Designing an antibody against the PNKP phosphatase domain

The target is an Enterobacterales protein containing a polynucleotide kinase (PNKP) phosphatase domain, and the sequence used may cover just one domain. Its site is a mostly helical surface bordered by loops and the N-terminus.

Target sequence: MQKAIIFDLDGTLANIESRRAYLTNNPKDWEGFFQGIIHDKPNQPVITLYKIIANDKDHKMIIVSGRPDKYKNESIAWLKKHGISYDFLYMRKHGDRRADYLIKREILNGIIAEGIEVTLTIDDRNSVVQMWREHGITCLQCADGDF

Starting antibody Fv: VH: DVQLQESGPSLVKPSQTLSLTCSVTGDFTDRNALSWIRKFPGNRLEYMGFVNKDDESYYNPSLKSRISITRDTSKNQYYLDLNSVTTEDTATYYCANAQTDYWGQGTLVTVSA VL: DIVLTQSPATLSVTPGNSVSLSCRASQSVYSWLHWYQQKSHESPRLLIKYADELDSGIPSRFSGSGSGTDFTLSINSVETEDFGMYFCQQLTKYQRTFGGGTKLEIK

Predicted structure:
């Protein structure tokens, strides 16, 4: 049985504080929010944990993100810039506007459908943390996620 | 859209091998795992197993000694082999994606002398 | 092995009335529980995902509830097209097992 650990990207590996201002607009500026991806600061404590686990080699490293996949190249570039290697990267399909936890639940179902055992998740958003736990997966909530 | 279609014999004799093919059309490549499920007379469903994108197969323990699920990536086809069948293997056989949200139409296989 | 026990085995109802179908798991399946409808000579149709999420295109008279070991499918104001078999399925393990089914039939 192949084991895996899932890390979220925004608010988990990447610090999105500089991009939050785009979401205080009315209407919210989602384009500006996502175009700022490449400039995100790393969340160094979480990246340190990520790299320690990845070095163990007993788990596939999976990144699951609610970012639309039209920003996949920017996301890959950011991950490479900060030395973050992964076995799989799953993202929201462009145009799918469902809530983040619904997207990540569908992705999780697909991962399990391949016969992969997910043993741990790291995430920050309350609704997503709740979803991981409601589906029987231990989740480490790495920051306040009331948003 | 994804379409799944089962094919194979409708009648198999006891002790023989039941062999079925699932042909897949449409955009199935990002959902590479495929399952086989059967429905017995009396409407009971049994999950038989699946094969994933890395050709790893997973089987219901009750069938593990008799079942093989494989695929041919060049033909986009998936195969079920069930050895040493008895009349208790008479069922409608379905292929489905591993998430079981896309199902074939099913094919009835009768095991009879 | 996770066993799903559905009850009742058969449920007779007059169209317009409401019904509830039960699925009990032998151990916690958390929220990993789908509900399917299967009419005669058709493939199963997904109704409810993850215990309580209506699949796209399914009428709002269907609903699901529960978590852990006890789950319910409810149909408000049963219509004639709703008669058939109903199955629950757990998805917590790669052995995605089904319940024995409930037959919904006209009274």
């Amino acid at each position: 049985m192949q084991k895996a650990i899932i890390f979220d990207l925004d608010g988990t590996l990447a610090n999105i504080e500089s991009r939050r201002a785009y979401l205080t607009n009315n209407p919210k500026d989602w384009e500006g929010f996502f175009q700022g991806i490449i400039h995100d600061k790393p969340n160094q404590p979480v990246i340190t944990l990520y790299k320690i686990i990845a070095n163990d080699k007993d788990h596939k490293m999976i990144i699951v993100s609610g970012r639309p996949d039209k920003y996949k190249n920017e996301s890959i570039a950011w991950l490479k810039k900060h030395g973050i290697s992964y076995d799989f990267l799953y993202m929201r399909k462009h145009g799918d506007r469902r809530a983040d936890y619904l997207i990540k639940r569908e992705i999780l179902n697909g991962i399990i459908a391949e016969g992969i055992e997910v043993t741990l998740t790291i995430d920050d958003r309350n609704s997503v943390v709740q979803m991981w736990r409601e589906h029987g997966i231990t989740c480490l909530q790495c920051a306040d996620g009331d948003f | 859209d994804v379409q799944l279609q089962e094919s194979g014999p409708s009648l198999v004799k006891p002790s023989q091998t039941l062999s079925l093919t699932c042909s897949v059309t449409g955009d199935f490549t990002d959902r590479n795992a495929l399952s086989w499920i059967r429905k017995f007379p009396g409407n009971r469903l049994e999950y038989m197993g699946f094969v994933n994108k890395d050709d790893e197969s997973y089987y219901n323990p009750s069938l593990k000694s008799r079942i093989s699920i494989t695929r041919d990536t060049s033909k986009n086809q998936y195969y079920l082999d069930l050895n040493s069948v008895t009349t208790e293997d008479t069922a409608t056989y379905y292929c489905a994606n591993a998430q079981t949200d896309y199902w074939g139409q099913g094919t009835l296989v009768t095991v009879s002398a | 092995d996770i066993v799903l026990t559905q009850s009742p085995a058969t449920l007779s109802v007059t169209p317009g009335n409401s019904v509830s179908l039960s699925c009990r798991a032998s151990q916690s399946v958390y929220s990993w529980l789908h509900w399917y409808q299967q009419k005669s000579h058709e493939s199963p149709r997904l109704l409810i995902k993850y215990a309580d999420e209506l699949d796209s295109g399914i009428p709002s008279r269907f609903s699901g509830s529960g978590s852990g070991t006890d789950f319910t499918l409810s149909i408000n104001s049963v219509e004639t097209e709703d008669f058939g078999m109903y199955f629950c399925q757990q998805l917590t393990k790669y052995q995605r097992t089904f319940g024995g089914g409930t037959k919904l039939e006209i009274k």

All structures and binding outcomes here are computed predictions, not measurements. Antibody residues carry HC or LC for the heavy or light chain, and unprefixed residues belong to the target. Numbering is sequential along each chain.

Initially, the HC meets Ala113, Glu114 and Gly115, the LC lies along Arg105 to Ala113 and Glu134 to Gly136, and both reach Met1. Each step alters the working design, meaning the best so far.

What does HC p.Gln99Asp, a negative charge in CDR-H3, do?

Result: It underperforms badly in silico and is dropped. Glutamine rests against Ala113, whereas the aspartate variant cannot be placed reliably. Repulsion from this helix, which carries Glu106 and Glu114, is a possible cause.

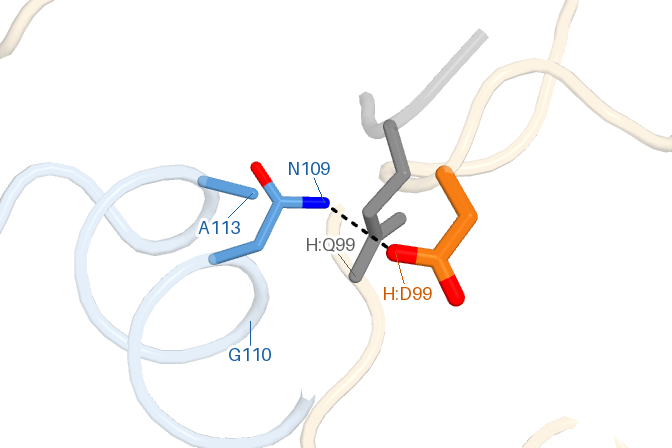
HC p.Gln99Asp is shown with the old side chain gray, the new one orange, and target Asn109, Gly110 and Ala113 blue. In every panel, a dashed line is a polar contact in that particular model; the text follows the consensus of the predictions, so the two can differ.

How does LC p.Tyr94Met, trading a CDR-L3 ring for a flexible chain, fare?

Result: The variant heavily underperforms the working design in silico and is discarded. Both side chains touch Met1, and HC Phe50 now does too, so the contacts leave the loss unexplained.

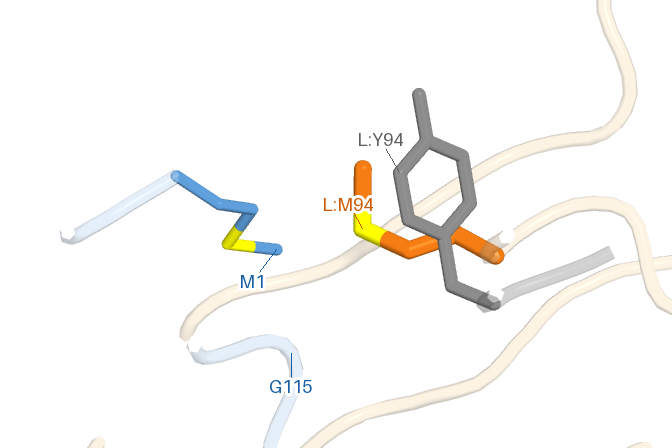
LC p.Tyr94Met appears with target Met1 and Gly115.

What follows when HC p.Asn52Asp turns a CDR-H2 amide into an acid?

Result: It underperforms by a wide margin in silico, so asparagine stays. Asparagine lies against Glu114 and hydrogen-bonds to its backbone, but with aspartate no dependable complex emerges. The new side chain cannot donate a hydrogen bond and probably repels the glutamate.

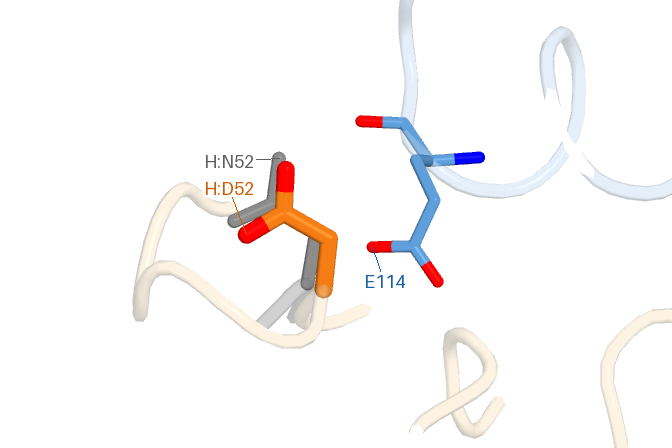
HC p.Asn52Asp is laid onto the earlier pose beside target Glu114.

What is the effect of LC p.Ser31Pro in CDR-L1?

Result: Proline underperforms in silico and is not kept. It preserves serine's contact with His135 but loses the backbone hydrogen bond to Glu134. LC Tyr30 also leaves His135 and Gly136, and HC Lys53 loses packing against Glu114. Proline's rigid backbone, which lacks an amide hydrogen, may distort the loop.

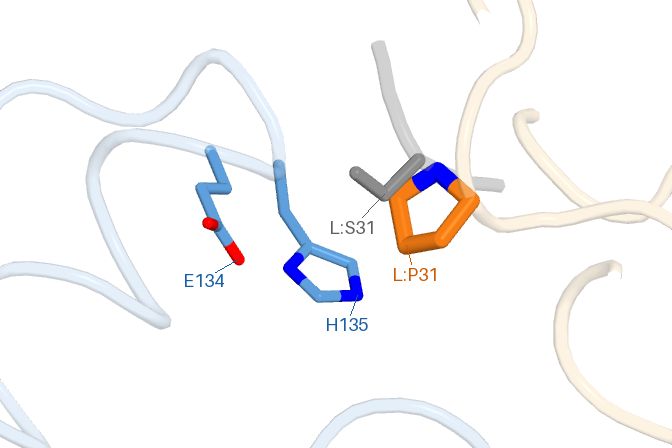
LC p.Ser31Pro appears with target Glu134 and His135.

What happens with HC p.Tyr58Asn, a smaller polar residue in CDR-H2?

Result: This variant outperforms in silico and becomes the working design. Tyrosine touches Met1, while asparagine has no lasting partner on the target. LC Arg96 gains a hydrogen bond to Asn109, but HC Asn52 and HC Lys53 lose theirs to Glu114, and the latter loses its packing too. The interface may settle more favorably, though the contacts do not establish why.

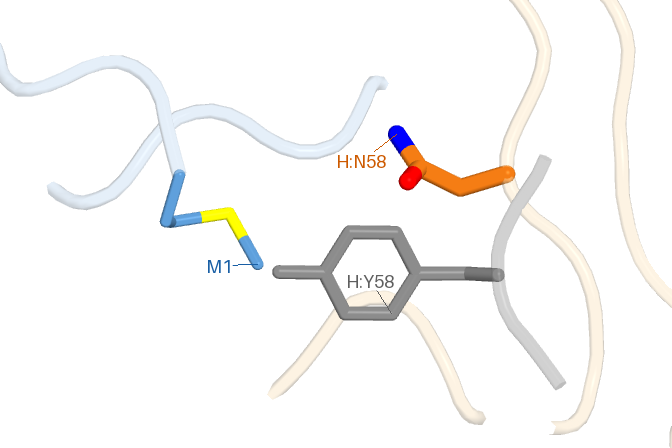
HC p.Tyr58Asn appears with target Met1.

How does a similar swap in CDR-L1, LC p.Trp32Asn, turn out?

Result: In silico it underperforms severely, and tryptophan remains. Tryptophan spans Leu108, Asn109, Ile112 and His135 and hydrogen-bonds to the His135 backbone. The variant has no trustworthy placement, presumably because a small amide cannot cover this partly hydrophobic patch.

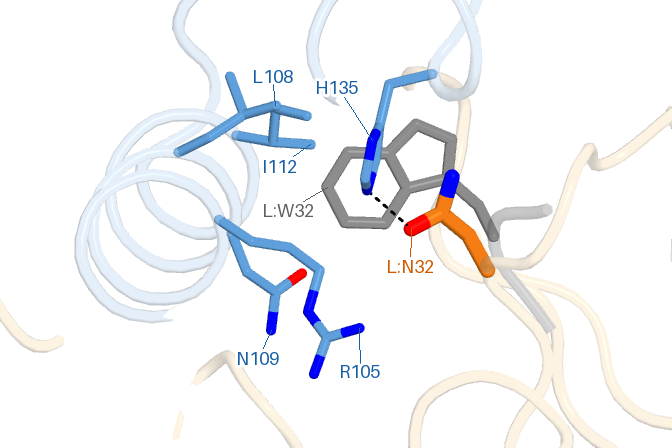
LC p.Trp32Asn appears with target Leu108, Asn109, Ile112 and His135.

What comes of adding an acid to CDR-L3 with LC p.Thr92Asp?

Result: The change underperforms in silico and is set aside. Either residue only grazes Ile112, so the contacts offer no explanation.

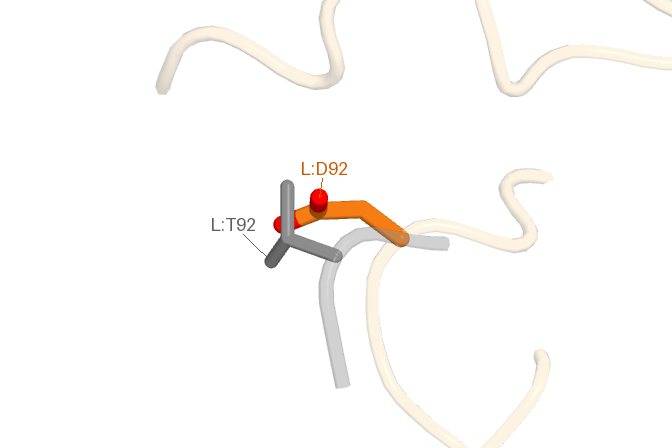
LC p.Thr92Asp is shown with no target residue near enough to draw.

How does a positive charge in CDR-H3, HC p.Gln99Arg, compare?

Result: It roughly ties in silico, so glutamine stays. Glutamine's hydrogen bond to the Glu106 backbone in the working design gives way to a salt bridge with Glu106 and contacts with Asn109 and Gly110. LC Lys49 also pairs with Glu106 but approaches target Arg98, a repulsion that may offset the gains.

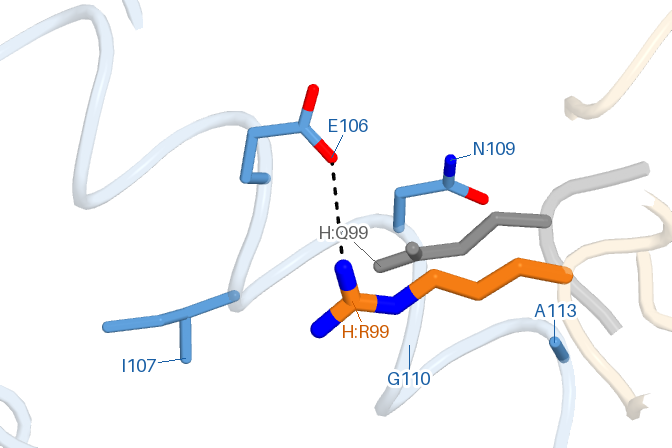
HC p.Gln99Arg appears with target Glu106, Asn109 and Gly110.

What if LC p.Glu53Ile makes a charged CDR-L2 position hydrophobic?

Result: It greatly underperforms in silico and is discarded. Glutamate forms a salt bridge with Arg105, while isoleucine makes no persistent contact. Hydrogen bonds from LC Trp32 to His135 and LC Arg96 to Asn109 also vanish, suggesting that the charge pair helps position the LC.

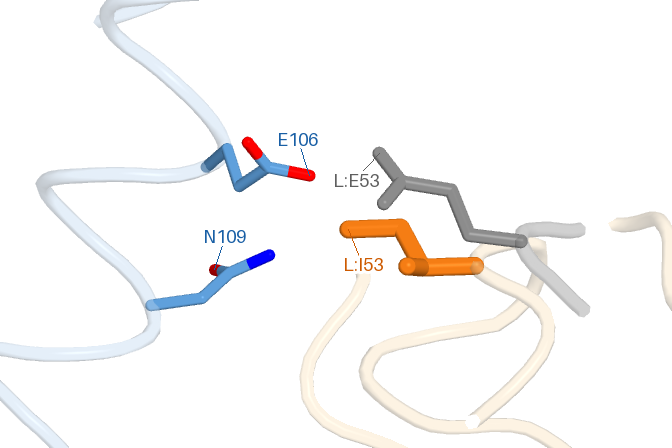
LC p.Glu53Ile is shown near target Glu106 and Asn109, with the old binder laid onto the new pose.

What does HC p.Ala33Lys, a long basic side chain in CDR-H1, bring?

Result: Lysine underperforms sharply in silico and is dropped. Alanine just brushes Glu114, and the variant finds no reliable docking position. Despite the opposite charge nearby, there may be too little room.

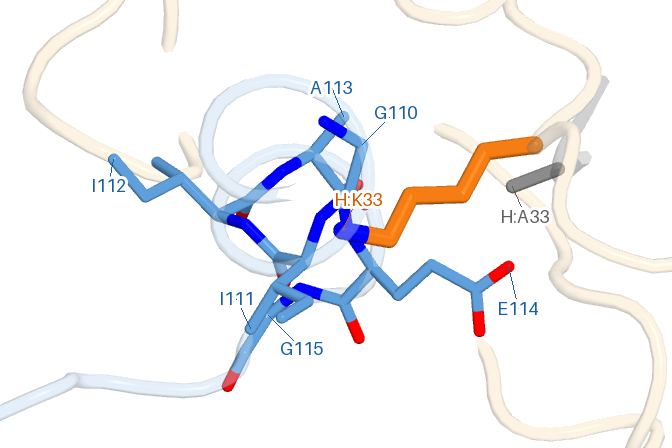
HC p.Ala33Lys is laid onto the earlier pose beside target Gly110 through Gly115.

How does LC p.Tyr50Met in CDR-L2 perform?

Result: It underperforms by a large margin in silico, so tyrosine stays. Methionine touches Arg105 and Asn109 but lacks tyrosine's hydrogen bond to Asn109, and LC Arg96 loses its own. New salt bridges, LC Lys49 to Glu106 and LC Asp52 to Arg105, apparently cannot compensate.

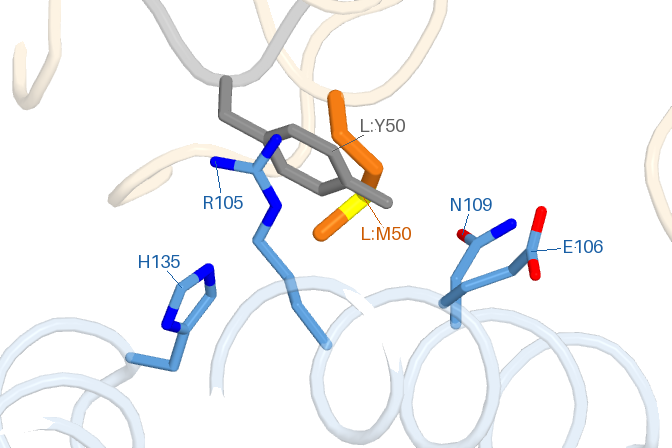
LC p.Tyr50Met appears with target Arg105, Glu106 and Asn109.

What happens when LC p.Ser31Thr adds a methyl group in CDR-L1?

Result: The two designs are about level in silico, and the change is not adopted. Serine's contact with His135 is exchanged for a faint one with Glu134, while LC Trp32 gains a hydrogen bond to His135. These shifts may cancel.

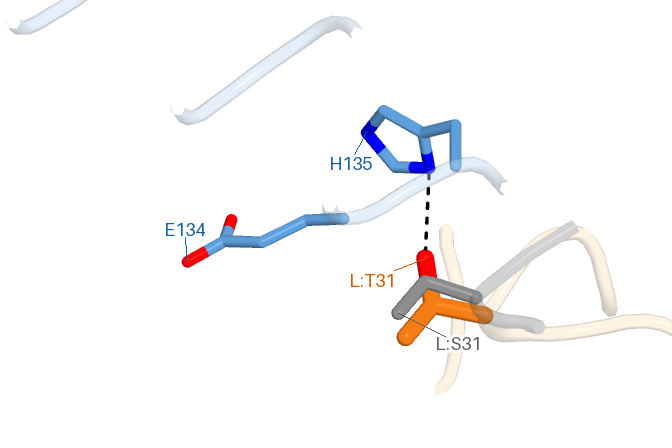
LC p.Ser31Thr appears with target Glu134 and His135.

What is the effect of removing a CDR-H2 ring with HC p.Phe50Leu?

Result: It approximately matches the working design in silico, which keeps phenylalanine. The ring meets Glu114 and Gly115, whereas leucine meets Ala113, and HC Asn52 and HC Asn58 gain hydrogen bonds to Glu114. Either hydrophobic residue seems to serve.

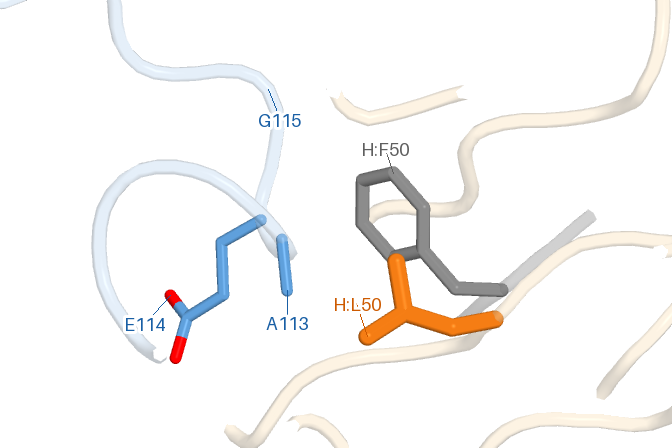
HC p.Phe50Leu appears with target Ala113, Glu114 and Gly115.

What if LC p.Tyr94Gly removes a CDR-L3 side chain altogether?

Result: Glycine underperforms heavily in silico and is rejected. Tyrosine by now covers Met1, Ala113 and Gly115, while glycine scarcely reaches Met1 and Ile112, and LC Arg96 loses its hydrogen bond to Asn109. Together with the methionine result, this suggests that the ring's shape matters.

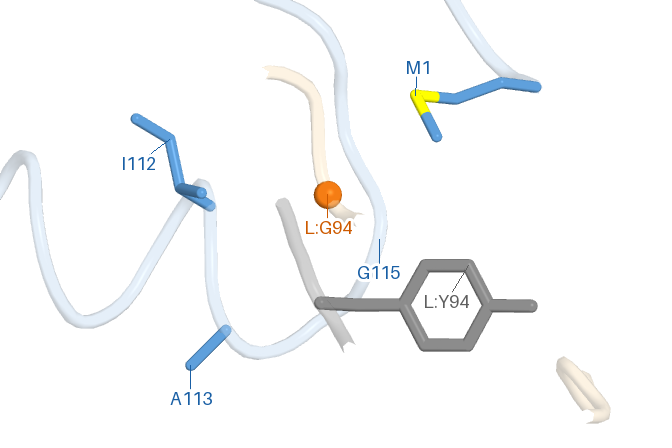
LC p.Tyr94Gly appears with target Met1, Ile112, Ala113 and Gly115.

How does HC p.Ala33Arg in CDR-H1 fare?

Result: It underperforms drastically in silico, and alanine remains. The light contact with Glu114 is replaced by salt bridges to Asp29 and Glu31, with the antibody docked differently. As with lysine, a long basic side chain seems not to fit the original arrangement.

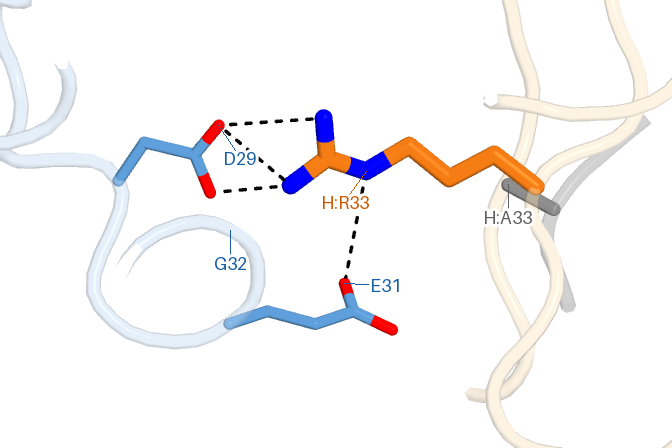
HC p.Ala33Arg is shown near target Asp29 and Glu31, with the old binder laid onto the new pose.

What does LC p.Ser31Leu, a larger nonpolar residue in CDR-L1, do?

Result: Leucine outperforms serine in silico and enters the working design. Both lie against His135, so the contacts alone do not explain the gain. Leucine may cover the histidine ring more fully than serine or threonine, without proline's backbone constraint.

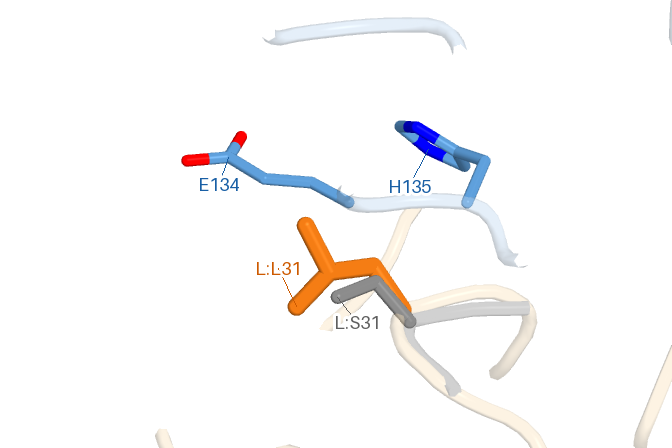
LC p.Ser31Leu appears with target Glu134 and His135.

The best design overall combines HC p.Tyr58Asn and LC p.Ser31Leu. It far outperforms the start in silico, and its interface is predicted with confidence.

Final sequences: VH: DVQLQESGPSLVKPSQTLSLTCSVTGDFTDRNALSWIRKFPGNRLEYMGFVNKDDESNYNPSLKSRISITRDTSKNQYYLDLNSVTTEDTATYYCANAQTDYWGQGTLVTVSA VL: DIVLTQSPATLSVTPGNSVSLSCRASQSVYLWLHWYQQKSHESPRLLIKYADELDSGIPSRFSGSGSGTDFTLSINSVETEDFGMYFCQQLTKYQRTFGGGTKLEIK

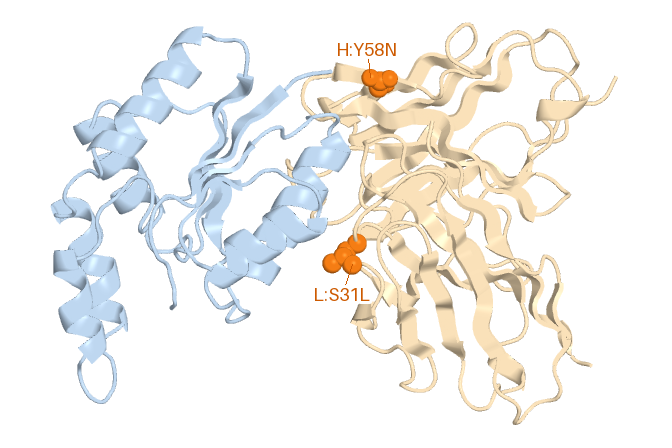
The whole final complex shows the target pale blue and the binder pale orange, with HC p.Tyr58Asn and LC p.Ser31Leu as orange spheres.

The predictions favor an interface carried largely by the LC. They call for aromatic residues in LC Trp32 across Leu108, Ile112 and His135, LC Tyr94 against Met1 and Gly115, and LC Tyr50 beside Arg105. An acid at LC 53 pairs with Arg105, while LC Tyr50 and LC Arg96 hydrogen-bond to Asn109. Leucine is the preferred residue among those tried at LC 31.

On the HC, the predictions favor a small residue at 33, a neutral amide at 52 and asparagine over tyrosine at 58. They accept phenylalanine or leucine at HC 50, and glutamine or arginine at HC 99. They disfavor aspartate at HC 52, HC 99 or LC 92, long basic side chains at HC 33, and proline at LC 31. Extra salt bridges alone are no assurance of better predicted binding.